# Design review: a minibinder for the rhodanese domain of yeast TUM1

The binder covered a patch of helices and loops on the rhodanese domain of TUM1, a thiosulfate sulfurtransferase from Saccharomyces cerevisiae. A helix bearing phenylalanine, proline, arginine and tryptophan ran through the patch, bordered by loops offering hydrophobic side chains, asparagines and backbone groups. All structures and binding outcomes here were predicted by computation, and none was measured.

Target sequence: KVHRIVPVDATWYLPSWKLDNKVDFLTKPRIPNSIFFDIDAISDKKSPYPHMFPTKKVFDDAMSNLGVQKDDILVVYDRVGNFSSPRCAWTLGVMGHPKVYLLNNFNQYREFKYPLDS

Starting binder, 78 residues: MKLSEAADKIFNLIMSGKAGDKEVVKEVDEALKSLSKEELKELKKLVSISEKNFVKVNDLSDPDVQGVIKLYKKILSQ

Predicted complex (target, then binder):
Amino acid sequence: KVHRIVPVDATWYLPSWKLDNKVDFLTKPRIPNSIFFDIDAISDKKSPYPHMFPTKKVFDDAMSNLGVQKDDILVVYDRVGNFSSPRCAWTLGVMGHPKVYLLNNFNQYREFKYPLDS
Amino acid sequence: MKLSEAADKIFNLIMSGKAGDKEVVKEVDEALKSLSKEELKELKKLVSISEKNFVKVNDLSDPDVQGVIKLYKKILSQ
């Protein structure tokens, strides 16, 4: 059985940086077939704090909407030196996704001129 | 306490924009104490990647960046 490798862009920027992670996902180079893990959207909606772990329902709905399958190999990265991608990888693992890996340095991936979409 | 709660808090504090604040550092210290040795080992593996790569791509003159780096180093020193 062939397992899909699904890259996951989990970029999140500090508000003071005045950058837009969703716009960057749509308009800047990304690993081919990447999905966008929106840390702000995939969070506990009832918490007064941003970015708290989502409920199981919020998480499951998000994974379904992204088309993620249980057997998918998820490779998580971000654009800012693995700032937010470890949090995403941790969330995926805690919520039960079995094959989650962290891409060590997306900038290095780009430097080797591996395939990119935009 | 489940692993996810303490780690969740630590990640949120790192990403708070106030990583260098005394109150945030104290909250991180408290959350670290509630981790098992296995949880701490796993957290340190992830943070080690962040600490190495974050310094390479971000503006080190930014005090918010410096605050995040200090928290990474604190976690790794546990």
């Amino acid at each position: 059985k062939v397992h899909r490798i699904v890259p996951v862009d989990a970029t999140w920027y500090l508000p003071s940086w005045k950058l837009d992670n969703k716009v960057d996902f749509l308009t800047k180079p990304r690993i081919p077939n990447s999905i966008f893990f929106d840390i702000d959207a995939i969070s506990d909606k009832k918490s007064p704090y941003p970015h708290m772990f989502p409920t199981k329902k919020v998480f499951d709905d998000a994974m379904s909407n992204l088309g993620v399958q249980k057997d998918d190999i998820l490779v998580v990265y971000d654009r800012v030196g693995n700032f937010s991608s470890p949090r995403c990888a941790w969330t995926l693992g805690v919520m039960g996704h079995p094959k989650v890996y962290l891409l060590n340095n997306f900038n290095q991936y780009r430097e080797f001129k591996y395939p990119l979409d935009s | 306490m489940k692993l996810s709660e303490a780690a969740d808090k630590i990640f949120n504090l790192i990403m708070s924009g106030k990583a260098g604040d005394k109150e945030v550092v104290k909250e991180v210290d408290e959350a670290l104490k509630s981790l098992s040795k296995e949880e701490l080992k796993e957290l340190k593996k992830l943070v080690s990647i962040s600490e190495k790569n974050f310094v390479k791509v971000n503006d080190l003159s930014d005090p918010d960046v410096q605050g995040v780096i200090k928290l990474y180093k604190k976690i790794l020193s546990q």

In the starting model, binder helix 1 laid F11 against target P86, R87 and W90, with binder D8 and M15 on either side. Helix 3 ran from target W90 to the loop at V80 to N82, and helix 4 reached target S16 and F83. Each design was compared with the parent sequence, meaning the best one up to that point.

## Design 1: N12H

N12H, in helix 1, left expected binding about the same. The asparagine had rested against target H51, whereas histidine touched target Y49, P50 and M52 and hydrogen-bonded to the P50 backbone. This different hold on the same loop brought no clear advantage and was not kept.

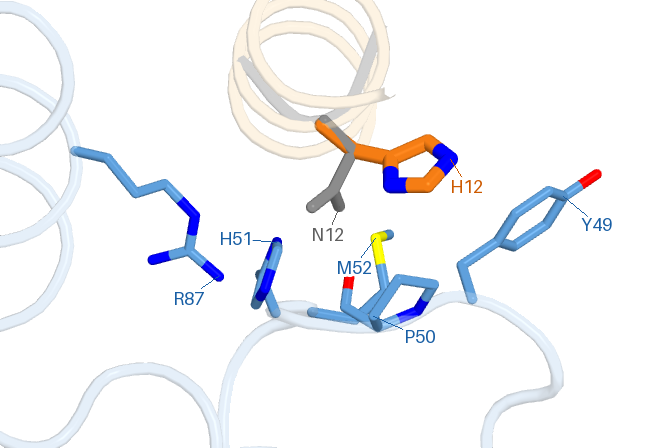
N12H near target Y49, P50, H51 and M52, with the old side chain gray, the new one orange and target residues blue. In every panel, a dashed line is a polar contact in that particular model; a bond that most other predictions lack is treated as absent in the text.

## Design 2: M15G

With M15G in helix 1, the binder was expected to be about as strong as the parent sequence. Methionine had nestled among target W12, I39, F83, S84 and R87, while glycine only grazed the surface. New contacts elsewhere, including binder N58 with target W17, may have offset the loss. Methionine stayed.

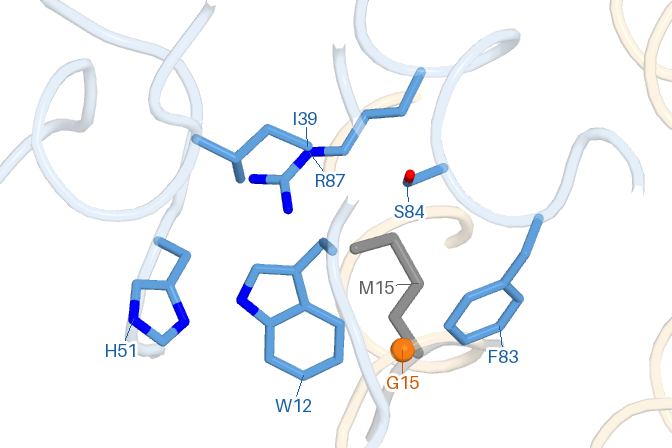
M15G among target W12, I39, F83, S84 and R87.

## Design 3: M15W/S50Y/K56Q/V57Q

M15W/S50Y/K56Q/V57Q was expected to be a far weaker binder and was discarded. It could not be placed reliably on the target, so its contacts were unknown. Tryptophan may have crowded the methionine's site on helix 1, or tyrosine may have disrupted helix 3 where serine had hydrogen-bonded to the target N82 backbone. No edit could be singled out.

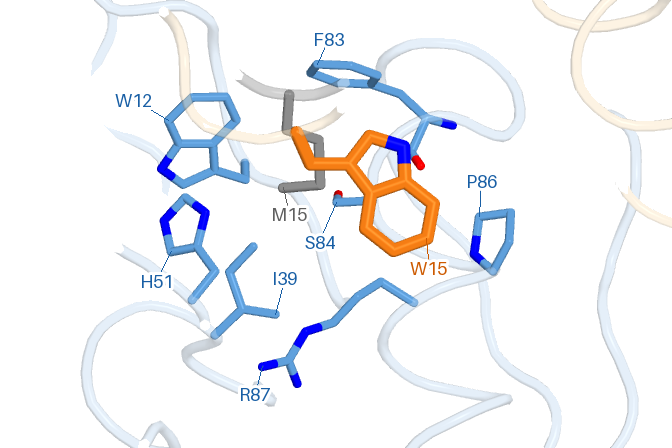
M15W with target W12, I39, F83 and R87.

## Design 4: L46F

The helix 3 edit L46F made little difference to predicted binding. Phenylalanine preserved leucine's contacts with target P86 and W90 and extended to A89 and L102. This hydrophobic patch apparently had room for a ring without needing one, and leucine remained.

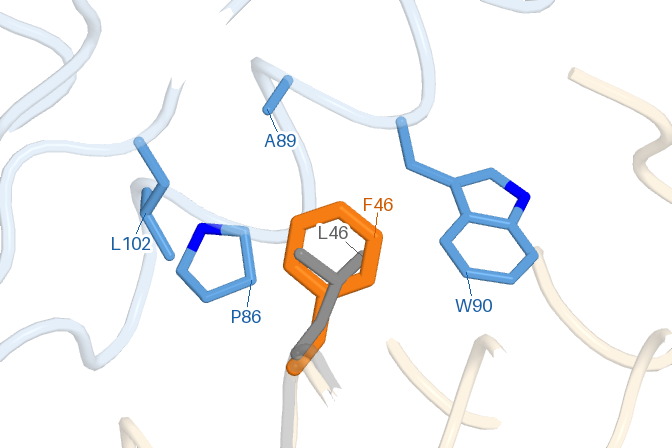
L46F beside target P86, A89, W90 and L102.

## Design 5: I49P

A weaker binder was expected from I49P, which was dropped. Isoleucine had lain against target N82, L102 and N104, but proline made no lasting contact. Lacking a backbone amide hydrogen, proline may also have distorted helix 3. Farther away, binder D8 lost its hold on target M52 and F53.

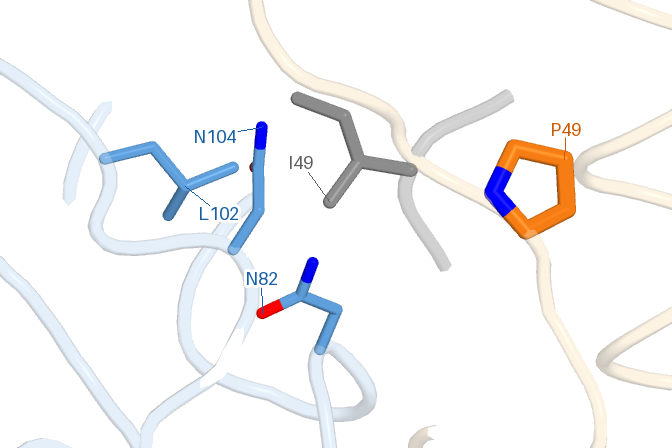
I49P with target N82, L102 and N104.

## Design 6: V68Y

V68Y, in helix 4, was expected to bind much like the parent sequence and was not adopted. Tyrosine kept valine's contact with target F83 and also reached L14, while binder M15 lost touch with target R87. The position seemed to tolerate the extra bulk without profiting from it.

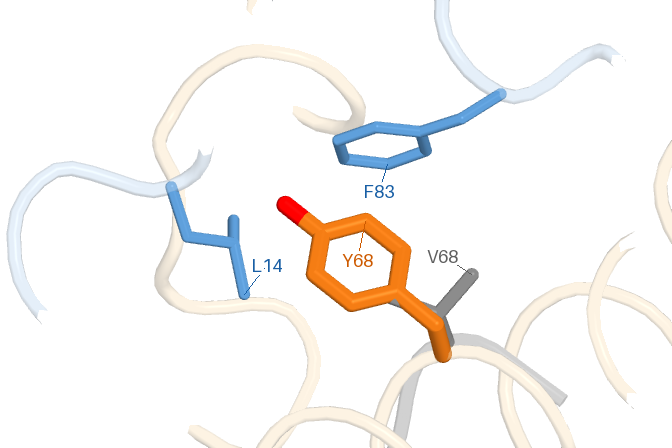
V68Y beside target L14 and F83.

## Design 7: D8M/N12L/E42W/F54M

Combining D8M/N12L in helix 1 with E42W/F54M in helix 3 gave what was expected to be a much weaker binder. All the new side chains touched the target, but binder position 8 lost its salt bridge to target R87 and its hydrogen bond to the target F53 backbone. Binder position 54 also lost its backbone hydrogen bond to target G81. Trading these polar links for hydrophobic contact all at once may have been the cost, and the set was rejected.

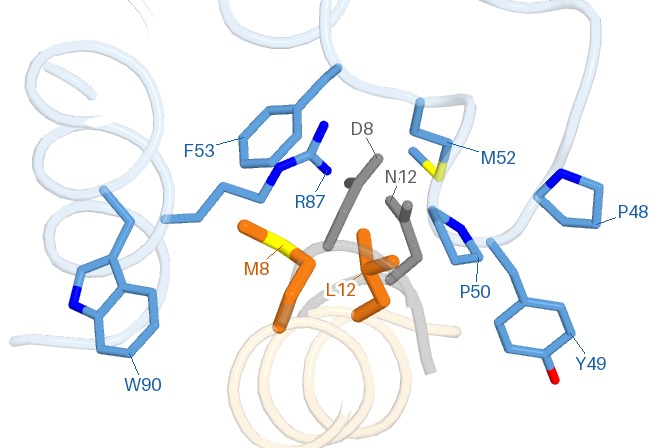
N12L and D8M near target Y49, M52, F53, R87 and W90.

## Design 8: E42Q

E42Q, in helix 3, was expected to be a stronger binder and became the parent sequence. Glutamate and glutamine both leaned on target W90, so the contacts did not explain the gain. Plausibly, a neutral amide was easier than a charged carboxylate to shield from water beside the indole ring.

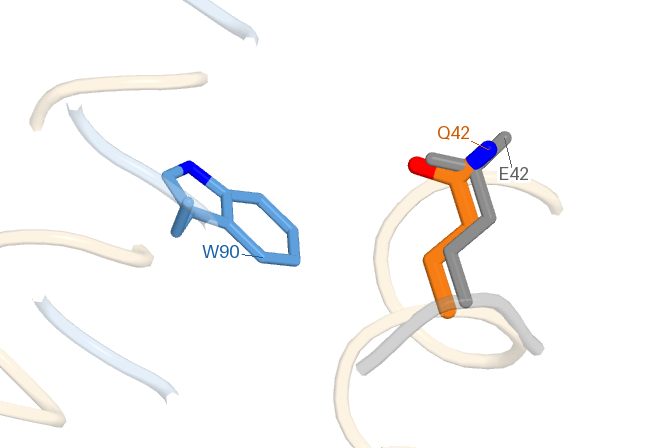
E42Q beside target W90.

## Design 9: V68I

Adding V68I to the E42Q binder left its expected strength essentially unchanged. Isoleucine met target F83 from helix 4 just as valine had, and its extra carbon found no new partner. The edit was set aside.

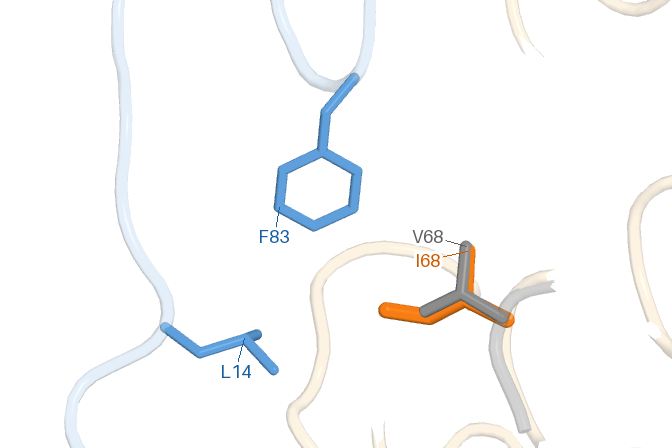
V68I near target L14 and F83.

## Design 10: Q42M

Q42M was expected to be neither a stronger nor a weaker binder, so glutamine stayed. Methionine took over the same helix 3 contact with target W90. The likeness of these two neutral residues suggested that shedding the charge had mattered more than gaining an amide.

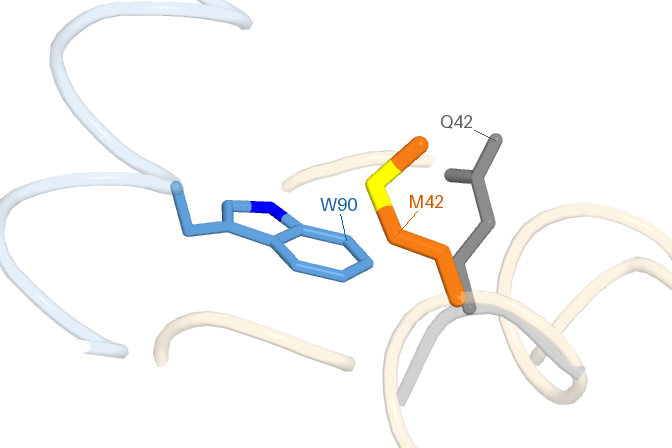
Q42M beside target W90.

## Design 11: F11L/I14F/M15G/N53D

F11L/I14F/M15G/N53D was expected to be far weaker than the parent sequence and went no further. In helix 1, leucine lacked phenylalanine's contact with target P86, glycine vacated the methionine's site, and the new F14 only brushed target L14 and F83. In helix 3, aspartate hydrogen-bonded to target N82 but no longer to N104 or N105. Since M15G alone had been tolerated, thinning several contacts together was a possible cause.

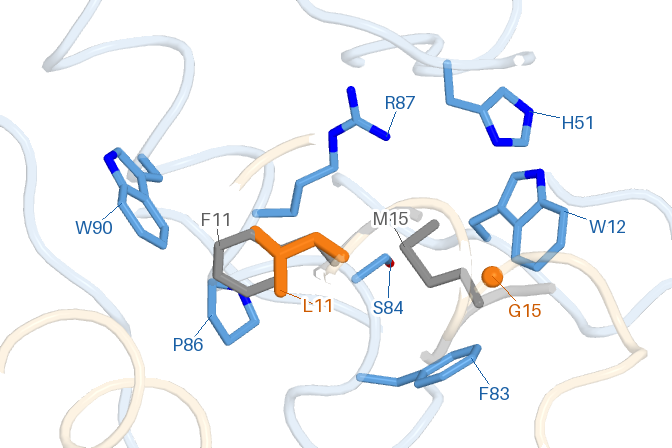
M15G and F11L with target W12, F83, P86, R87 and W90.

## Design 12: N53D

On its own, N53D was expected to give a slightly stronger binder, and it joined E42Q in the parent sequence. Asparagine had hydrogen-bonded to target N82, N104 and N105, whereas aspartate simply touched N107. Helix 3 sat differently: binder I49 lost its contacts, while binder S48 hydrogen-bonded to target N82 and the binder S50 backbone to that of target G81. The small gain may have come from this new seating.

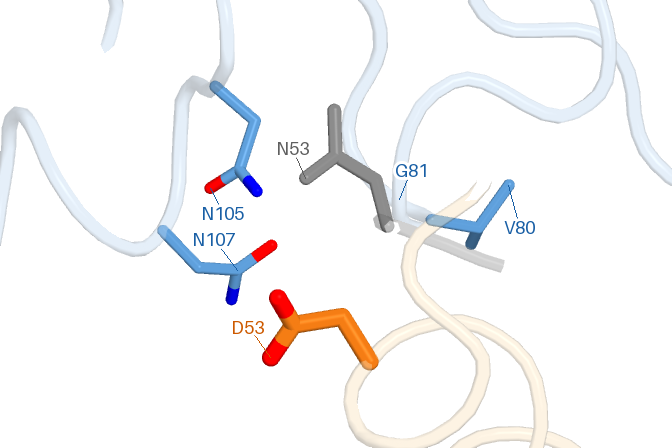
N53D near target V80, G81, N105 and N107, with the old binder laid onto the new pose.

## Design 13: E51A

The helix 3 edit E51A was expected to make a weaker binder and was not kept. Neither side chain had a stable contact with the target, yet binder S48 and S50 lost their new hydrogen bonds to target N82 and G81. Glutamate may have supported that seating indirectly.

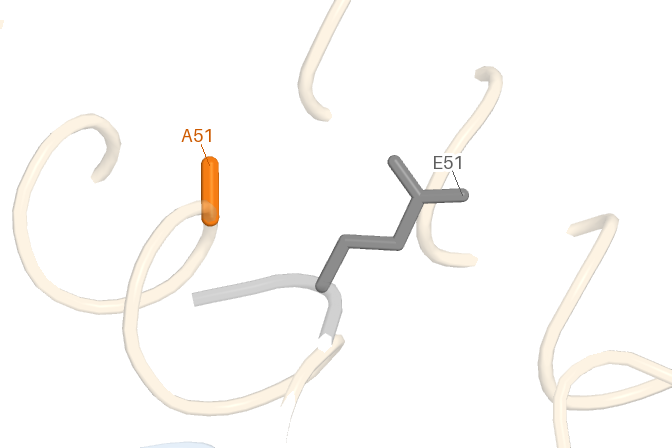
E51A with the old binder laid onto the new pose and no target residue close enough to draw.

## Design 14: V68I

In the E42Q/N53D background, V68I had little effect on expected binding. Isoleucine added target W17 to valine's contact with F83, but binder D8 came away from target F53. Gains and losses may have cancelled, and the parent sequence stood.

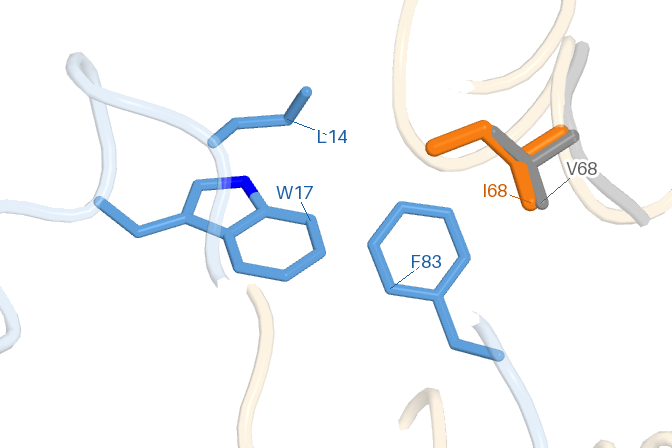
V68I with target L14, W17 and F83.

## Design 15: D29E/D53N/V55P/V68I

A slightly stronger binder was expected from D29E/D53N/V55P/V68I, and all four edits were carried forward. The restored N53 again hydrogen-bonded to target N82, N104 and N105, and binder I49 returned to target N82 and L102. Binder I68 kept the contact with target F83. Positions 29 in helix 2 and 55 in helix 3 had no steady target partner before or after. The gain could not be assigned to any one edit.

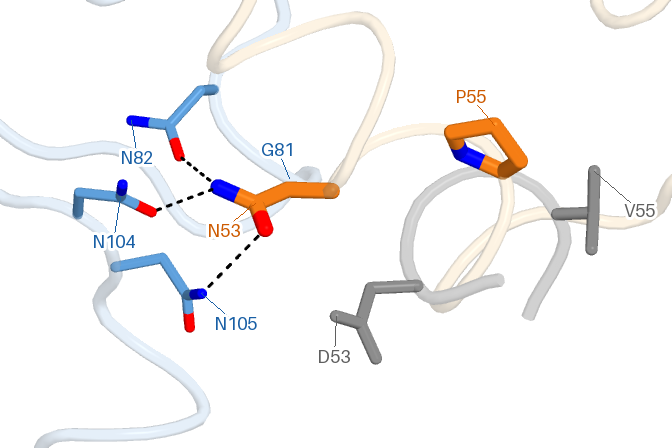
D53N and V55P with target G81, N82, N104 and N105, the old binder laid onto the new pose.

## Design 16: I49N

I49N was expected to be a slightly weaker binder than this new parent sequence. Asparagine held on to target N104 but lost isoleucine's contacts with N82 and L102. A polar amide probably suited the target leucine less well than a branched hydrocarbon did, and helix 3 kept its isoleucine.

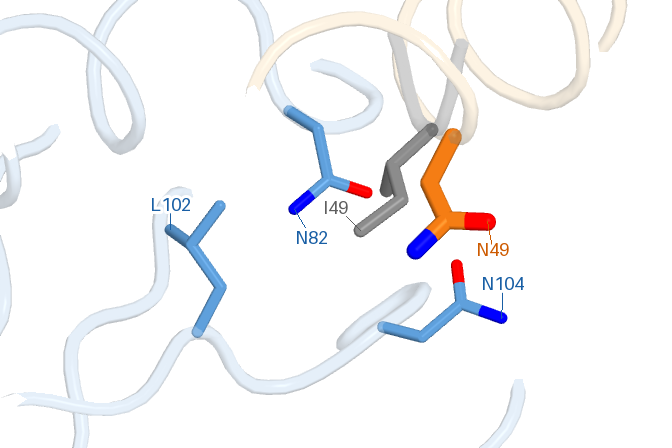
I49N with target N82, L102 and N104.

## Design 17: D8L

Predicted binding held about level with D8L in helix 1. Leucine gave up the salt bridge to target R87 and the hydrogen bond to the F53 backbone, settling against target F53, W90 and T91. Hydrophobic packing apparently made up for the polar links, but the edit was not retained.

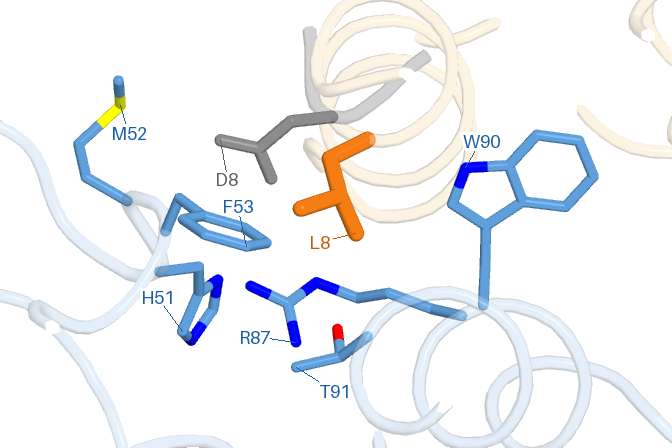
D8L near target F53, R87, W90 and T91.

## Design 18: G17M

G17M, in the loop after helix 1, was expected to weaken the binder slightly and was dropped. Glycine had scarcely reached target L14, while methionine lay against L14, P15 and S16. Binder I14, however, lost contact with target F83. The loop may have benefited more from glycine's backbone freedom than from added surface.

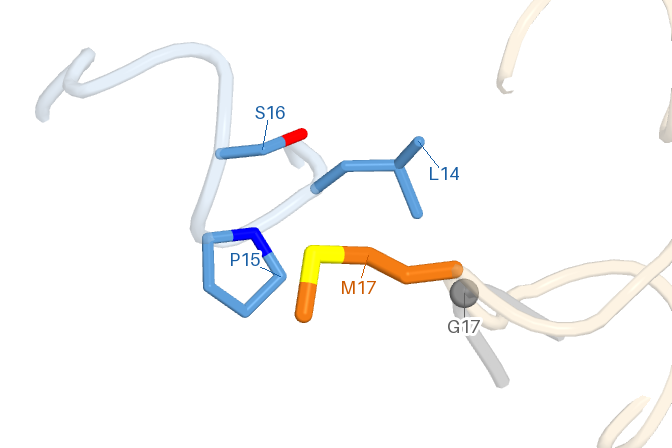
G17M beside target L14, P15 and S16.

## Design 19: D8L/L46Y/D64F/I68Y

With D8L/L46Y/D64F/I68Y, the binder was expected to be far weaker, and the parent sequence was retained. Binder L8 again lacked aspartate's polar links, and this time did not reach target W90 or T91. In helix 4, F64 traded a hydrogen bond to target S16 for contact with W17, while binder Y68 stayed on target F83. In helix 3, Y46 extended to target A89 and L102. Lost hydrogen bonds and the combined bulk of three new rings may both have contributed.

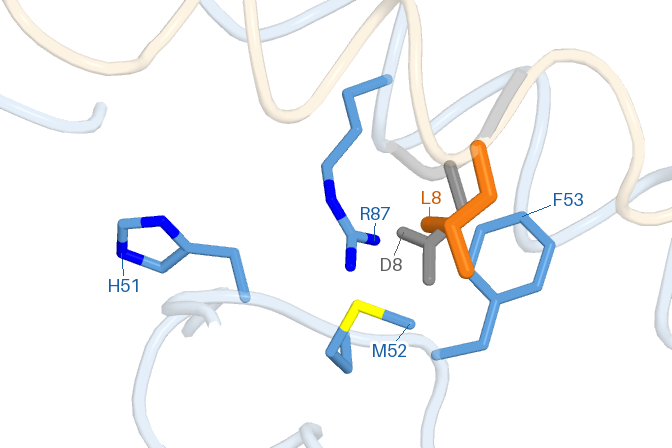
D8L near target H51, M52, F53 and R87.

## The resulting binder: D29E/E42Q/V55P/V68I

Design 15 was the best overall. It was expected to be a far stronger binder than the start, and its interface was predicted with confidence.

Final sequence: MKLSEAADKIFNLIMSGKAGDKEVVKEVEEALKSLSKEELKQLKKLVSISEKNFPKVNDLSDPDVQGIIKLYKKILSQ

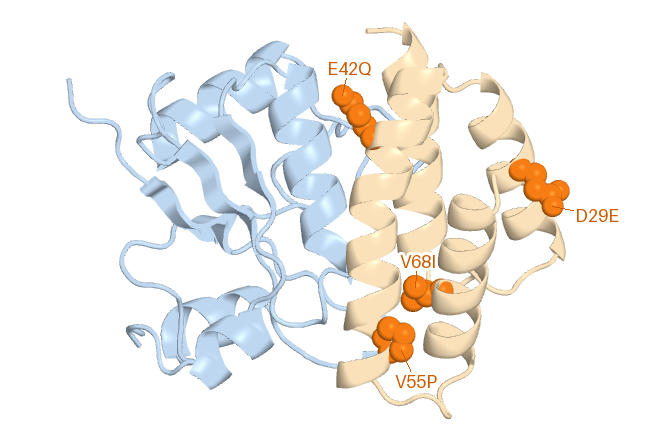
The whole final complex, with the target pale blue, the binder pale orange and side chains that differ from the start as orange spheres.

## What the predictions favored on this target

The predictions favored hydrophobic cover for the target helix from F83 to W90. Binder A7, F11, L43 and L46 gathered around target W90, while binder I14, M15, F54 and I68 surrounded target F83. The clearest single gain came from neutral glutamine in place of glutamate at binder position 42, where methionine served about equally. Larger side chains at 46 or 68 added nothing alone, and M15 was dispensable as a single edit despite its broad contact.

Around this core, the favored design made polar links from binder S50, N53 and the F54 backbone to the target loops carrying G81, N82, N104 and N105. Binder D62 and D64 hydrogen-bonded to target W17 and S16. Binder position 53 also accepted aspartate with a different seating, and position 8 took either aspartate, paired with target R87, or leucine. Isoleucine was preferred at binder position 49, glycine at 17 and, in the D53 background, glutamate at 51.

The predictions argued against proline at 49 and, more mildly, asparagine there. They went most strongly against combinations that replaced several interface residues at once while sacrificing hydrogen bonds or adding large rings, even when some of those edits had been harmless alone.